Mutations in a nanobody designed against Comamonas lipid A deacylase

An aspartate sits in a loop of Comamonas lipid A deacylase, directly after a glutamate at the end of a strand. This acidic pair lies near a second acidic loop and a stretch of strand surface bearing leucine, phenylalanine and asparagine. The binder is a 124-residue nanobody.

Target sequence, possibly one domain of the protein: MTHIRHWLALACLAGCAPLLAQTTSSYQTPTMYLQAGAGEDSSQALVLGVTLPWKSWSWPLGGGLVRGHWDLYAGAWSGRDLAQDRFHTAVIGAGPSLRWRGQQGASPWFLEAGTGLMVSHKHFYASDERMATRWNFASHIGLGMNWGPRQEHELSLRLQHASNASAKKPNPGVNFLLLRYAHAF

Starting nanobody: QVQLQESGGGLEQAGDSLRLSCAASGLISFLYNSGWFRQAPGKEREFVAYIKPFSGRTYYTNSVKGRFTISRDNAKNTVYLQMNSLKPEDTAVYYCARSLFTKPLYTEENVAYWGQGTQVTVSS

Predicted complex (target, then binder):
Amino acid sequence: MTHIRHWLALACLAGCAPLLAQTTSSYQTPTMYLQAGAGEDSSQALVLGVTLPWKSWSWPLGGGLVRGHWDLYAGAWSGRDLAQDRFHTAVIGAGPSLRWRGQQGASPWFLEAGTGLMVSHKHFYASDERMATRWNFASHIGLGMNWGPRQEHELSLRLQHASNASAKKPNPGVNFLLLRYAHAF
Amino acid sequence: QVQLQESGGGLEQAGDSLRLSCAASGLISFLYNSGWFRQAPGKEREFVAYIKPFSGRTYYTNSVKGRFTISRDNAKNTVYLQMNSLKPEDTAVYYCARSLFTKPLYTEENVAYWGQGTQVTVSS
Repeated sequence: MTHIRHWLALACLAGCAPLLAQTTSSYQTPTMYLQAGAGEDSSQALVLGVTLPWKSWSWPLGGGLVRGHWDLYAGAWSGRDLAQDRFHTAVIGAGPSLRWRGQQGASPWFLEAGTGLMVSHKHFYASDERMATRWNFASHIGLGMNWGPRQEHELSLRLQHASNASAKKPNPGVNFLLLRYAHAF
Repeated sequence: QVQLQESGGGLEQAGDSLRLSCAASGLISFLYNSGWFRQAPGKEREFVAYIKPFSGRTYYTNSVKGRFTISRDNAKNTVYLQMNSLKPEDTAVYYCARSLFTKPLYTEENVAYWGQGTQVTVSS
């Protein structure tokens, strides 16, 4: 019971902190997110994740600012096997992402690119082939926006590619179109 | 506005070849499957072939495998159907079609955009 009370207290404090802050500093705050979408061959994805911003790194670029974060997630992918029967697999993943915002980092709009490693407990299928590994690189590009009094809400549209970069064949790769809602703490 | 314009239809003899083209405007071609359906007189429109935007993987209905080849030119936003060894049963109106890459293009239910169609007639 002590552990549960500590977690509930932390959740309450984390939930209250964004309401008291007034800045674009929410862009440098961890987020929790839900992400869902569809991929090739009627594939589907649903994941929950967190982003953990890099505090000391930034790069001025084109009148804006690039910042980084770690992205960590778990969830499920669904697809069709070679017999065209639907199946599901658990997935977990992690990796770095870079996010550019105009107006010296103050813009509510952003562009993002990232990469990472993901693992599934079953081999996935794409383009009528069994993907040879249960680990894959997952790379994405995206665009999105923040809103709210502290910019605490985030919505983004993302295009993700997953493959093992031909480390083992077959490696057809799979692409997803994803929507993410994230909330800063 | 999305527009699909087919060309290349006509009258051919059995055993001859014909190439159909479909130029697209108003869409981002790498987000879409590209393909062809056909409708013979008195029949329902049926899938012929499609090509996926990212991998270039191709799919064909059984009656055209080995005779028809689908290809694309992304720079021109154009998809082609090379039809070799034509048979009288290939006579139909051929329709260019596109679906979002998340929806396989072997059923009409998934089609987002249709062309107006081009007539192909194969005489025996």

All structures are models, and every effect comes from comparing computed interfaces rather than from measurement. Residues are numbered sequentially along each chain, not by an antibody scheme. Mutations are always in the binder, and the parent sequence is the best design at that point.

Initially, binder Lys52 in CDR2 forms salt bridges with target Glu40 and Asp41. Its neighbors Phe54 and Arg57 contact target Asn175 and Glu129, respectively. In CDR3, Phe101 rests on target Glu40, Leu159, Asn175, Phe176 and Leu177, Thr102 on target Ala38 and Gly39, and Pro104 on target Asp41.

Mutant 1. With K52Y and Y59N, both in CDR2, predicted affinity is far lower than that of the parent sequence. Binder Lys52 pairs with both target Glu40 and Asp41 and hydrogen bonds to Ser127. Tyrosine hydrogen bonds to Asp41 and lies against Ser127, but leaves Glu40. Binder position 59 only grazes the target as either residue. A rigid ring may fit poorly at 52, although the two mutations are not separated.

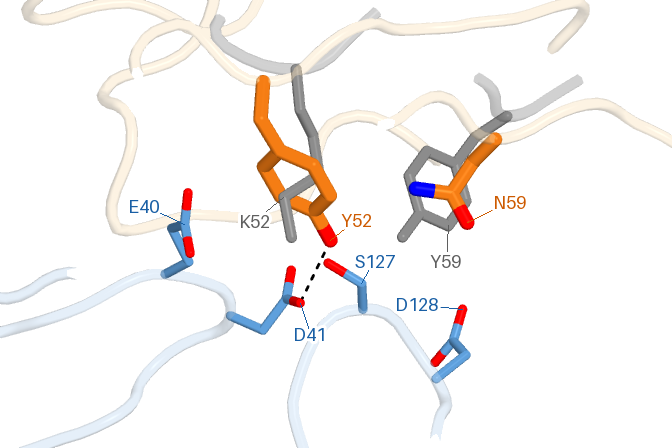
K52Y and Y59N near target Glu40, Asp41, Ser127 and Asp128, with old side chains in gray, new ones in orange and target residues in blue. Only one of the repeated predictions is pictured each time, with dashes for its possible hydrogen bonds; the text counts only contacts that most of the models share.

Mutant 2. If K52R is made alone, modelled binding drops sharply. Arginine keeps the salt bridge to target Asp41 but loses Glu40 and Ser127, while binder Phe30 and Leu31 come to rest on target Leu159. Positive charge is evidently not enough, and the broad guanidinium group may fit less well than the slim lysine.

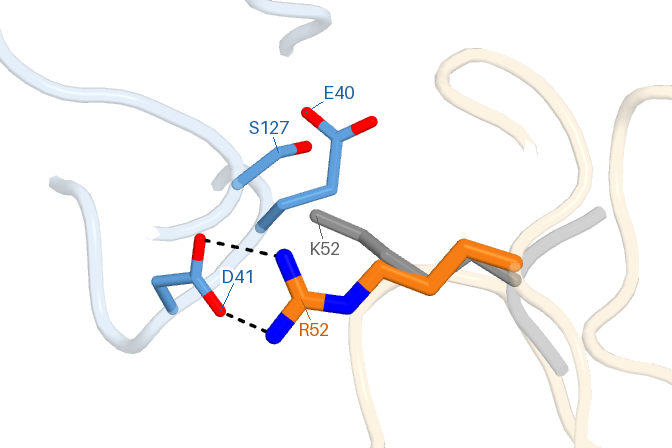
K52R beside target Glu40, Asp41 and Ser127.

Mutant 3. Versus the parent sequence, K52M with K103V is predicted to bind about equally well. Methionine stays against target Glu40 but gives up both salt bridges and the hydrogen bond. Binder position 103, in CDR3, has no lasting target contact before or after. This suggests that a slender, flexible chain matters more at 52 than charge does. The parent is retained.

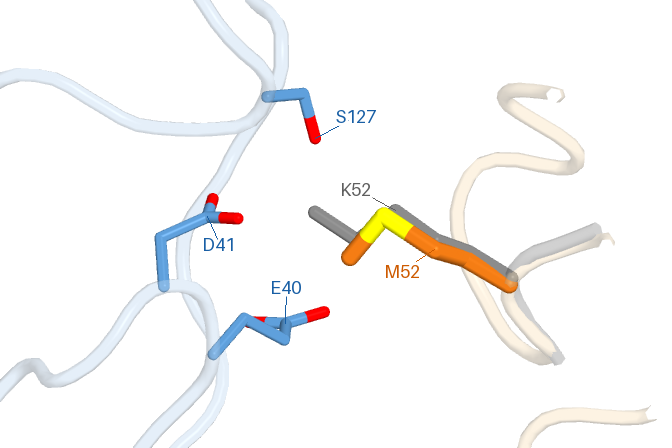
K52M beside target Glu40, Asp41 and Ser127.

Mutant 4. For S55F with F101Y, computed affinity worsens greatly. Binder Ser55, in CDR2, only brushes target Ser127, whereas phenylalanine reaches target His161 and Asn175. Binder Tyr101 hydrogen bonds to the backbone of target Ala38 and keeps Glu40 and Leu177, but leaves Leu159, Asn175 and Phe176. A hydrogen bond to target Ser127 is also lost from binder Arg57 and gained by Tyr59. The interface seems to rearrange, and either mutation could be responsible.

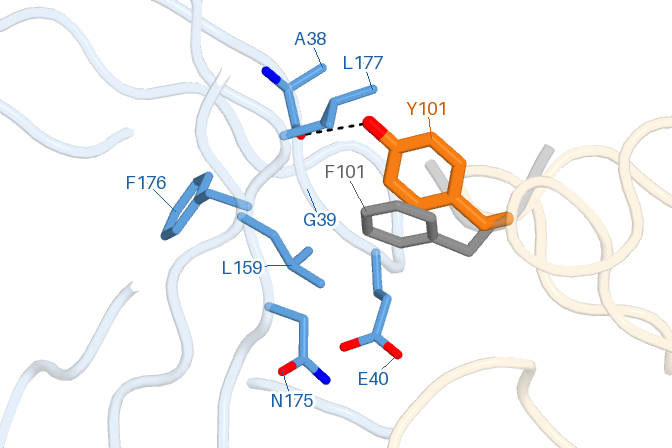
F101Y among target Ala38, Gly39, Glu40, Leu159, Asn175, Phe176 and Leu177.

Mutant 5. The predicted effect of I28F with Y106R is essentially nil. Neither binder position, in CDR1 and CDR3 respectively, holds a stable contact with the target in either form, which probably explains the tolerance. The mutations are not kept.

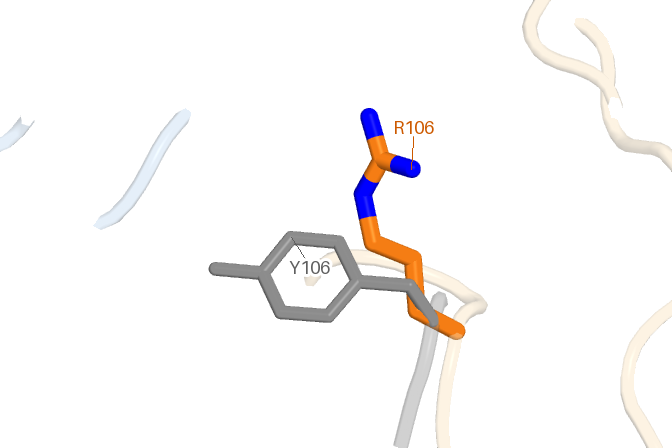
Y106R, with no target residue near enough to be drawn.

Mutant 6. Against this target, Y59R makes for a worse predicted binder. Binder Tyr59 lightly touches target Ser127 and Asp128. Arginine forms a salt bridge with Asp128, while binder Lys52 loses its bridge to target Glu40. Since mutant 3 does without that bridge, the exchange does not fully explain the decline. The starting design remains the parent.

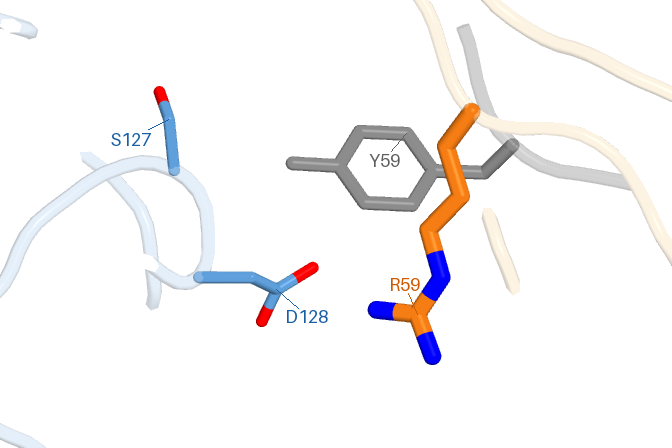
Y59R beside target Ser127 and Asp128.

Mutant 7. The K52W and F101W mutant has far lower predicted affinity than the parent sequence. It cannot be placed reliably on the target, so no new contacts can be described. Both binder positions normally touch target Glu40, and two indole rings may be too bulky there, but their separate effects are unknown.

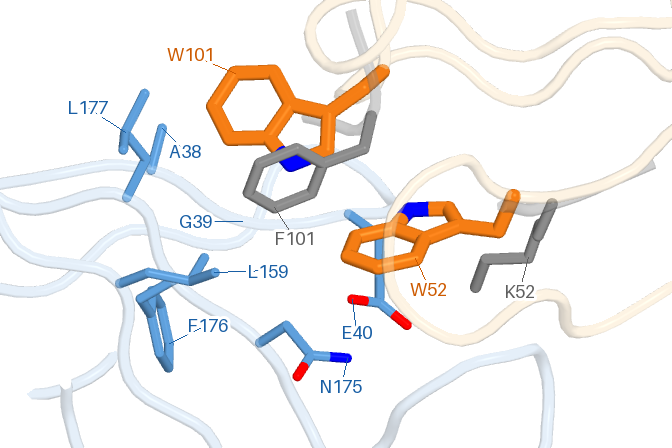
F101W and K52W with target Ala38, Gly39, Glu40, Leu159, Asn175, Phe176 and Leu177.

Mutant 8. When K52H and P104A are combined, modelled binding falls steeply, and the arrangement of the complex is uncertain. Both original residues contact target Asp41. Histidine is shorter and stiffer than lysine, and alanine removes the backbone constraint of proline. Either change could unsettle this part of the interface.

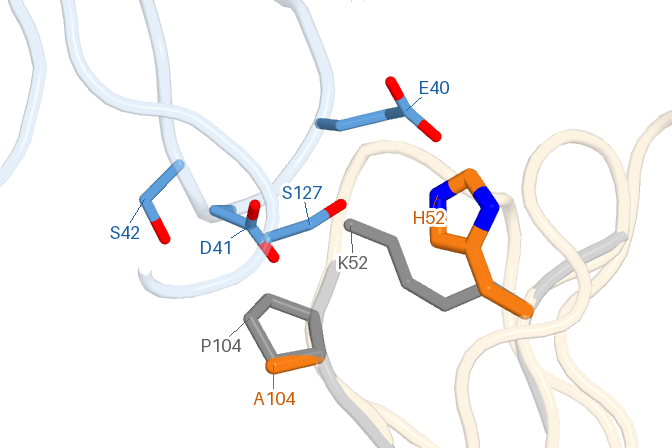
K52H and P104A overlaid on the parent complex near target Glu40, Asp41, Ser42 and Ser127.

Mutant 9. Relative to the parent sequence, P104Y with Y106N is expected to bind better. Binder Pro104 simply rests on target Asp41. Tyrosine keeps that contact and adds hydrogen bonds to the Asp41 backbone and to target Gln84, and binder Tyr59 gains one to target Asp128. Binder position 106 stays out of steady contact. A longer, polar side chain at 104 is therefore the likelier cause, though it is not tested alone. This mutant becomes the parent.

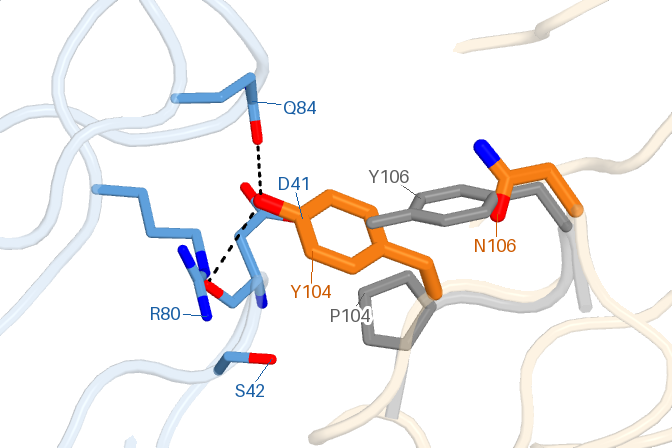
P104Y and Y106N with target Asp41, Ser42, Arg80 and Gln84.

Mutant 10. With F101Y and Y104R, computed affinity improves. Binder Arg104 retains the hydrogen bond to target Gln84 and replaces the backbone bond with salt bridges to Asp41 and Asp128, a natural match for two carboxylates. Binder Tyr101 gives up the phenylalanine's contacts with target Leu159 and Phe176, but still lies on Gly39, Glu40 and Asn175 and hydrogen bonds to the backbones of Asn175 and Leu177. Binder Lys52 lets go of target Glu40.

F101Y also appears in mutant 4, where it sits differently, so its effect may depend on the accompanying mutations. The gain cannot be apportioned between 101 and 104, and both mutations are carried forward.

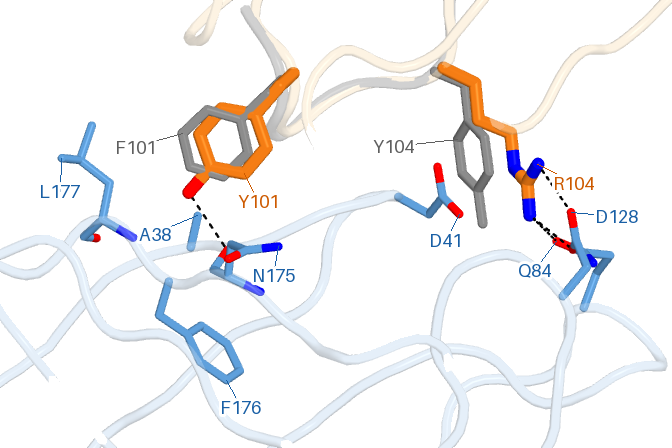
F101Y and Y104R with target Ala38, Asp41, Gln84, Asp128, Asn175, Phe176 and Leu177.

Mutant 11. The modelled effect of Y101L is strongly unfavorable, and no dependable binding geometry emerges. Leucine has neither the flat ring that covers target Gly39, Glu40 and Asn175 nor the hydroxyl available to the target backbone. As the only mutation here, it suggests that hydrophobicity alone is insufficient at binder position 101.

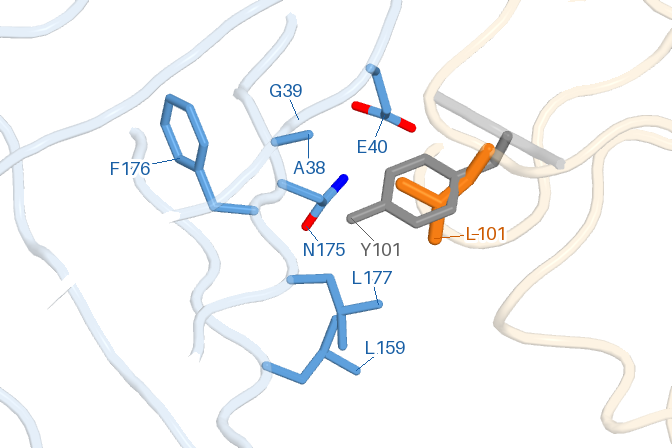
Y101L among target Ala38, Gly39, Glu40, Leu159, Asn175, Phe176 and Leu177.

Mutant 12. Y59T with Y101T makes for a much worse predicted binder, with no well-defined placement. In the parent, binder Tyr59 lies against target Asp128 and hydrogen bonds to it, while Tyr101 reaches the target strands. Threonine keeps a hydroxyl at each position but is probably too short to deliver it. The loss may come from either site.

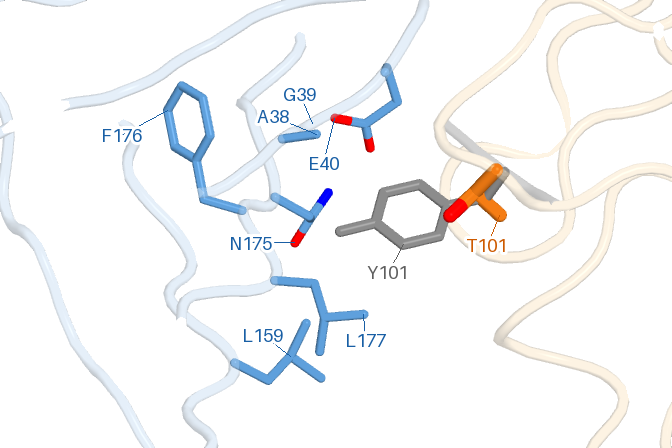
Y101T overlaid on the parent complex near target Ala38, Gly39, Glu40, Leu159, Asn175, Phe176 and Leu177.

Mutant 13. For T102L with R104P, predicted affinity is far below that of the parent sequence, and the complex is poorly defined. Binder Thr102 sits on target Ala38 and Gly39 and makes backbone-to-backbone hydrogen bonds with Asp41 and Ser42, a close approach that leucine might obstruct. Proline cannot make the salt bridges of Arg104. It is tolerated in the starting design, however, so its return may not account for the whole loss.

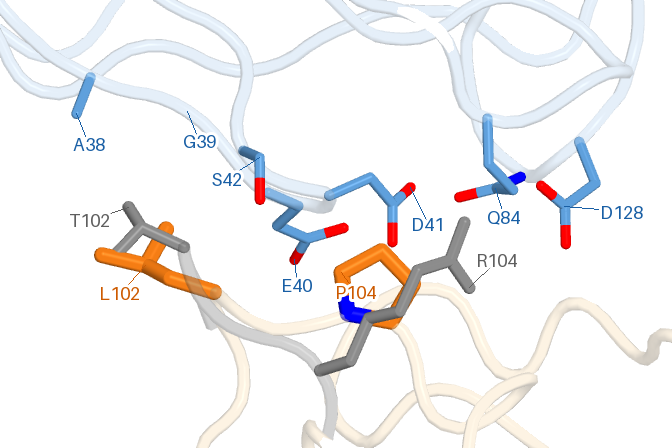
T102L and R104P with target Ala38, Gly39, Glu40, Asp41, Ser42, Gln84 and Asp128.

Mutant 14. If S55N is introduced, modelled binding rises. Where serine only skims target Ser127, asparagine hydrogen bonds to both Ser127 and the backbone of target Pro172. Binder Arg57 shifts from Ser127 to Pro172, and binder Tyr59 no longer packs against target Asp128. The amide appears long enough to link two target loops that serine does not span. This mutant becomes the parent.

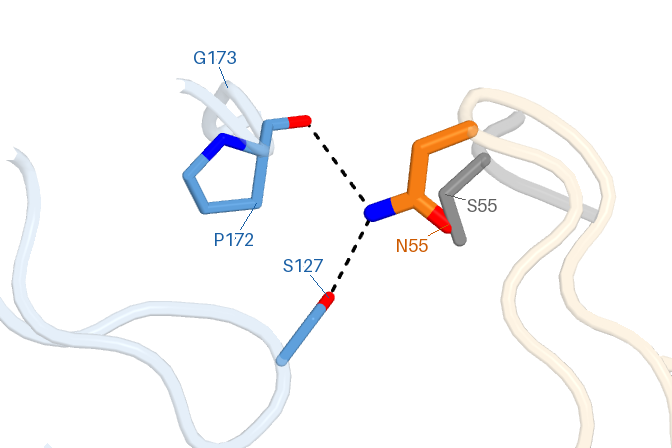
S55N beside target Ser127, Pro172 and Gly173.

Mutant 15. Versus the parent sequence, F30Y with Y101Q is predicted to bind far worse, and its position on the target is unresolved. Binder Phe30, in CDR1, has only marginal contact with target Leu159, whereas Tyr101 is central to the interface. Glutamine can hydrogen bond but has no ring, making it the likelier cause, although F30Y is not excluded. The parent is retained.

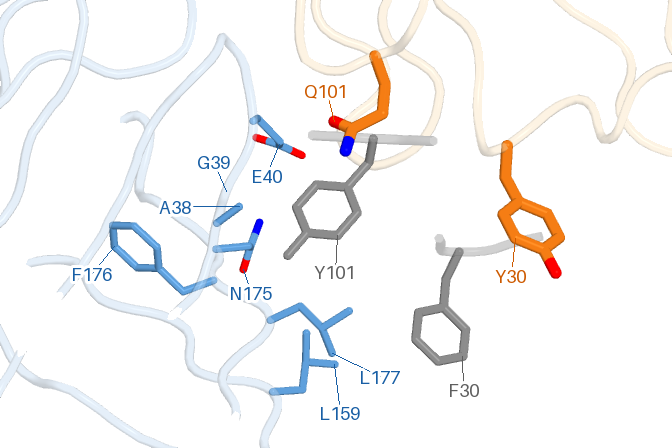
Y101Q and F30Y with target Ala38, Gly39, Glu40, Leu159, Asn175, Phe176 and Leu177.

The best design overall is mutant 14, which carries S55N, F101Y, P104R and Y106N relative to the start. Its interface is modelled with confidence, and it is predicted to bind far better than the starting nanobody.

Final sequence: QVQLQESGGGLEQAGDSLRLSCAASGLISFLYNSGWFRQAPGKEREFVAYIKPFNGRTYYTNSVKGRFTISRDNAKNTVYLQMNSLKPEDTAVYYCARSLYTKRLNTEENVAYWGQGTQVTVSS

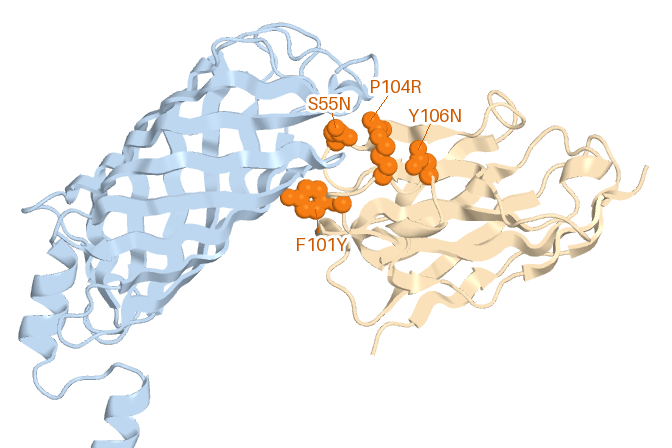
The final complex, with the target in pale blue, the binder in pale orange and side chains that differ from the start as orange spheres.

For this target, the predictions favor a binder that engages the strand surface and the loops beside it through CDR3 and CDR2. In CDR3, they favor a six-membered aromatic ring at 101, here a tyrosine that bonds to the backbones of target Asn175 and Leu177. Thr102 lies close to target Ala38 and Gly39 and pairs its backbone with Asp41 and Ser42. Position 104 suits a long hydrogen bond donor, here an arginine that reaches target Asp41, Asp128 and Gln84.

In CDR2, they favor a slender chain at 52 near the acidic pair, an asparagine at 55 between target Ser127 and Pro172, and tyrosine over arginine at 59 beside target Asp128. Binder Phe54, on target Leu159 and Asn175, and Arg57, paired with target Glu129, complete the interface but are never varied. Binder positions 28, 103 and 106 appear tolerant.

The clearest changes to avoid are arginine at 52 or 59 and leucine at 101, so an acidic site does not reward positive charge everywhere. Rings at 52, phenylalanine at 55, leucine at 102, and tryptophan, threonine or glutamine at 101 also accompany large predicted losses, though only in double mutants.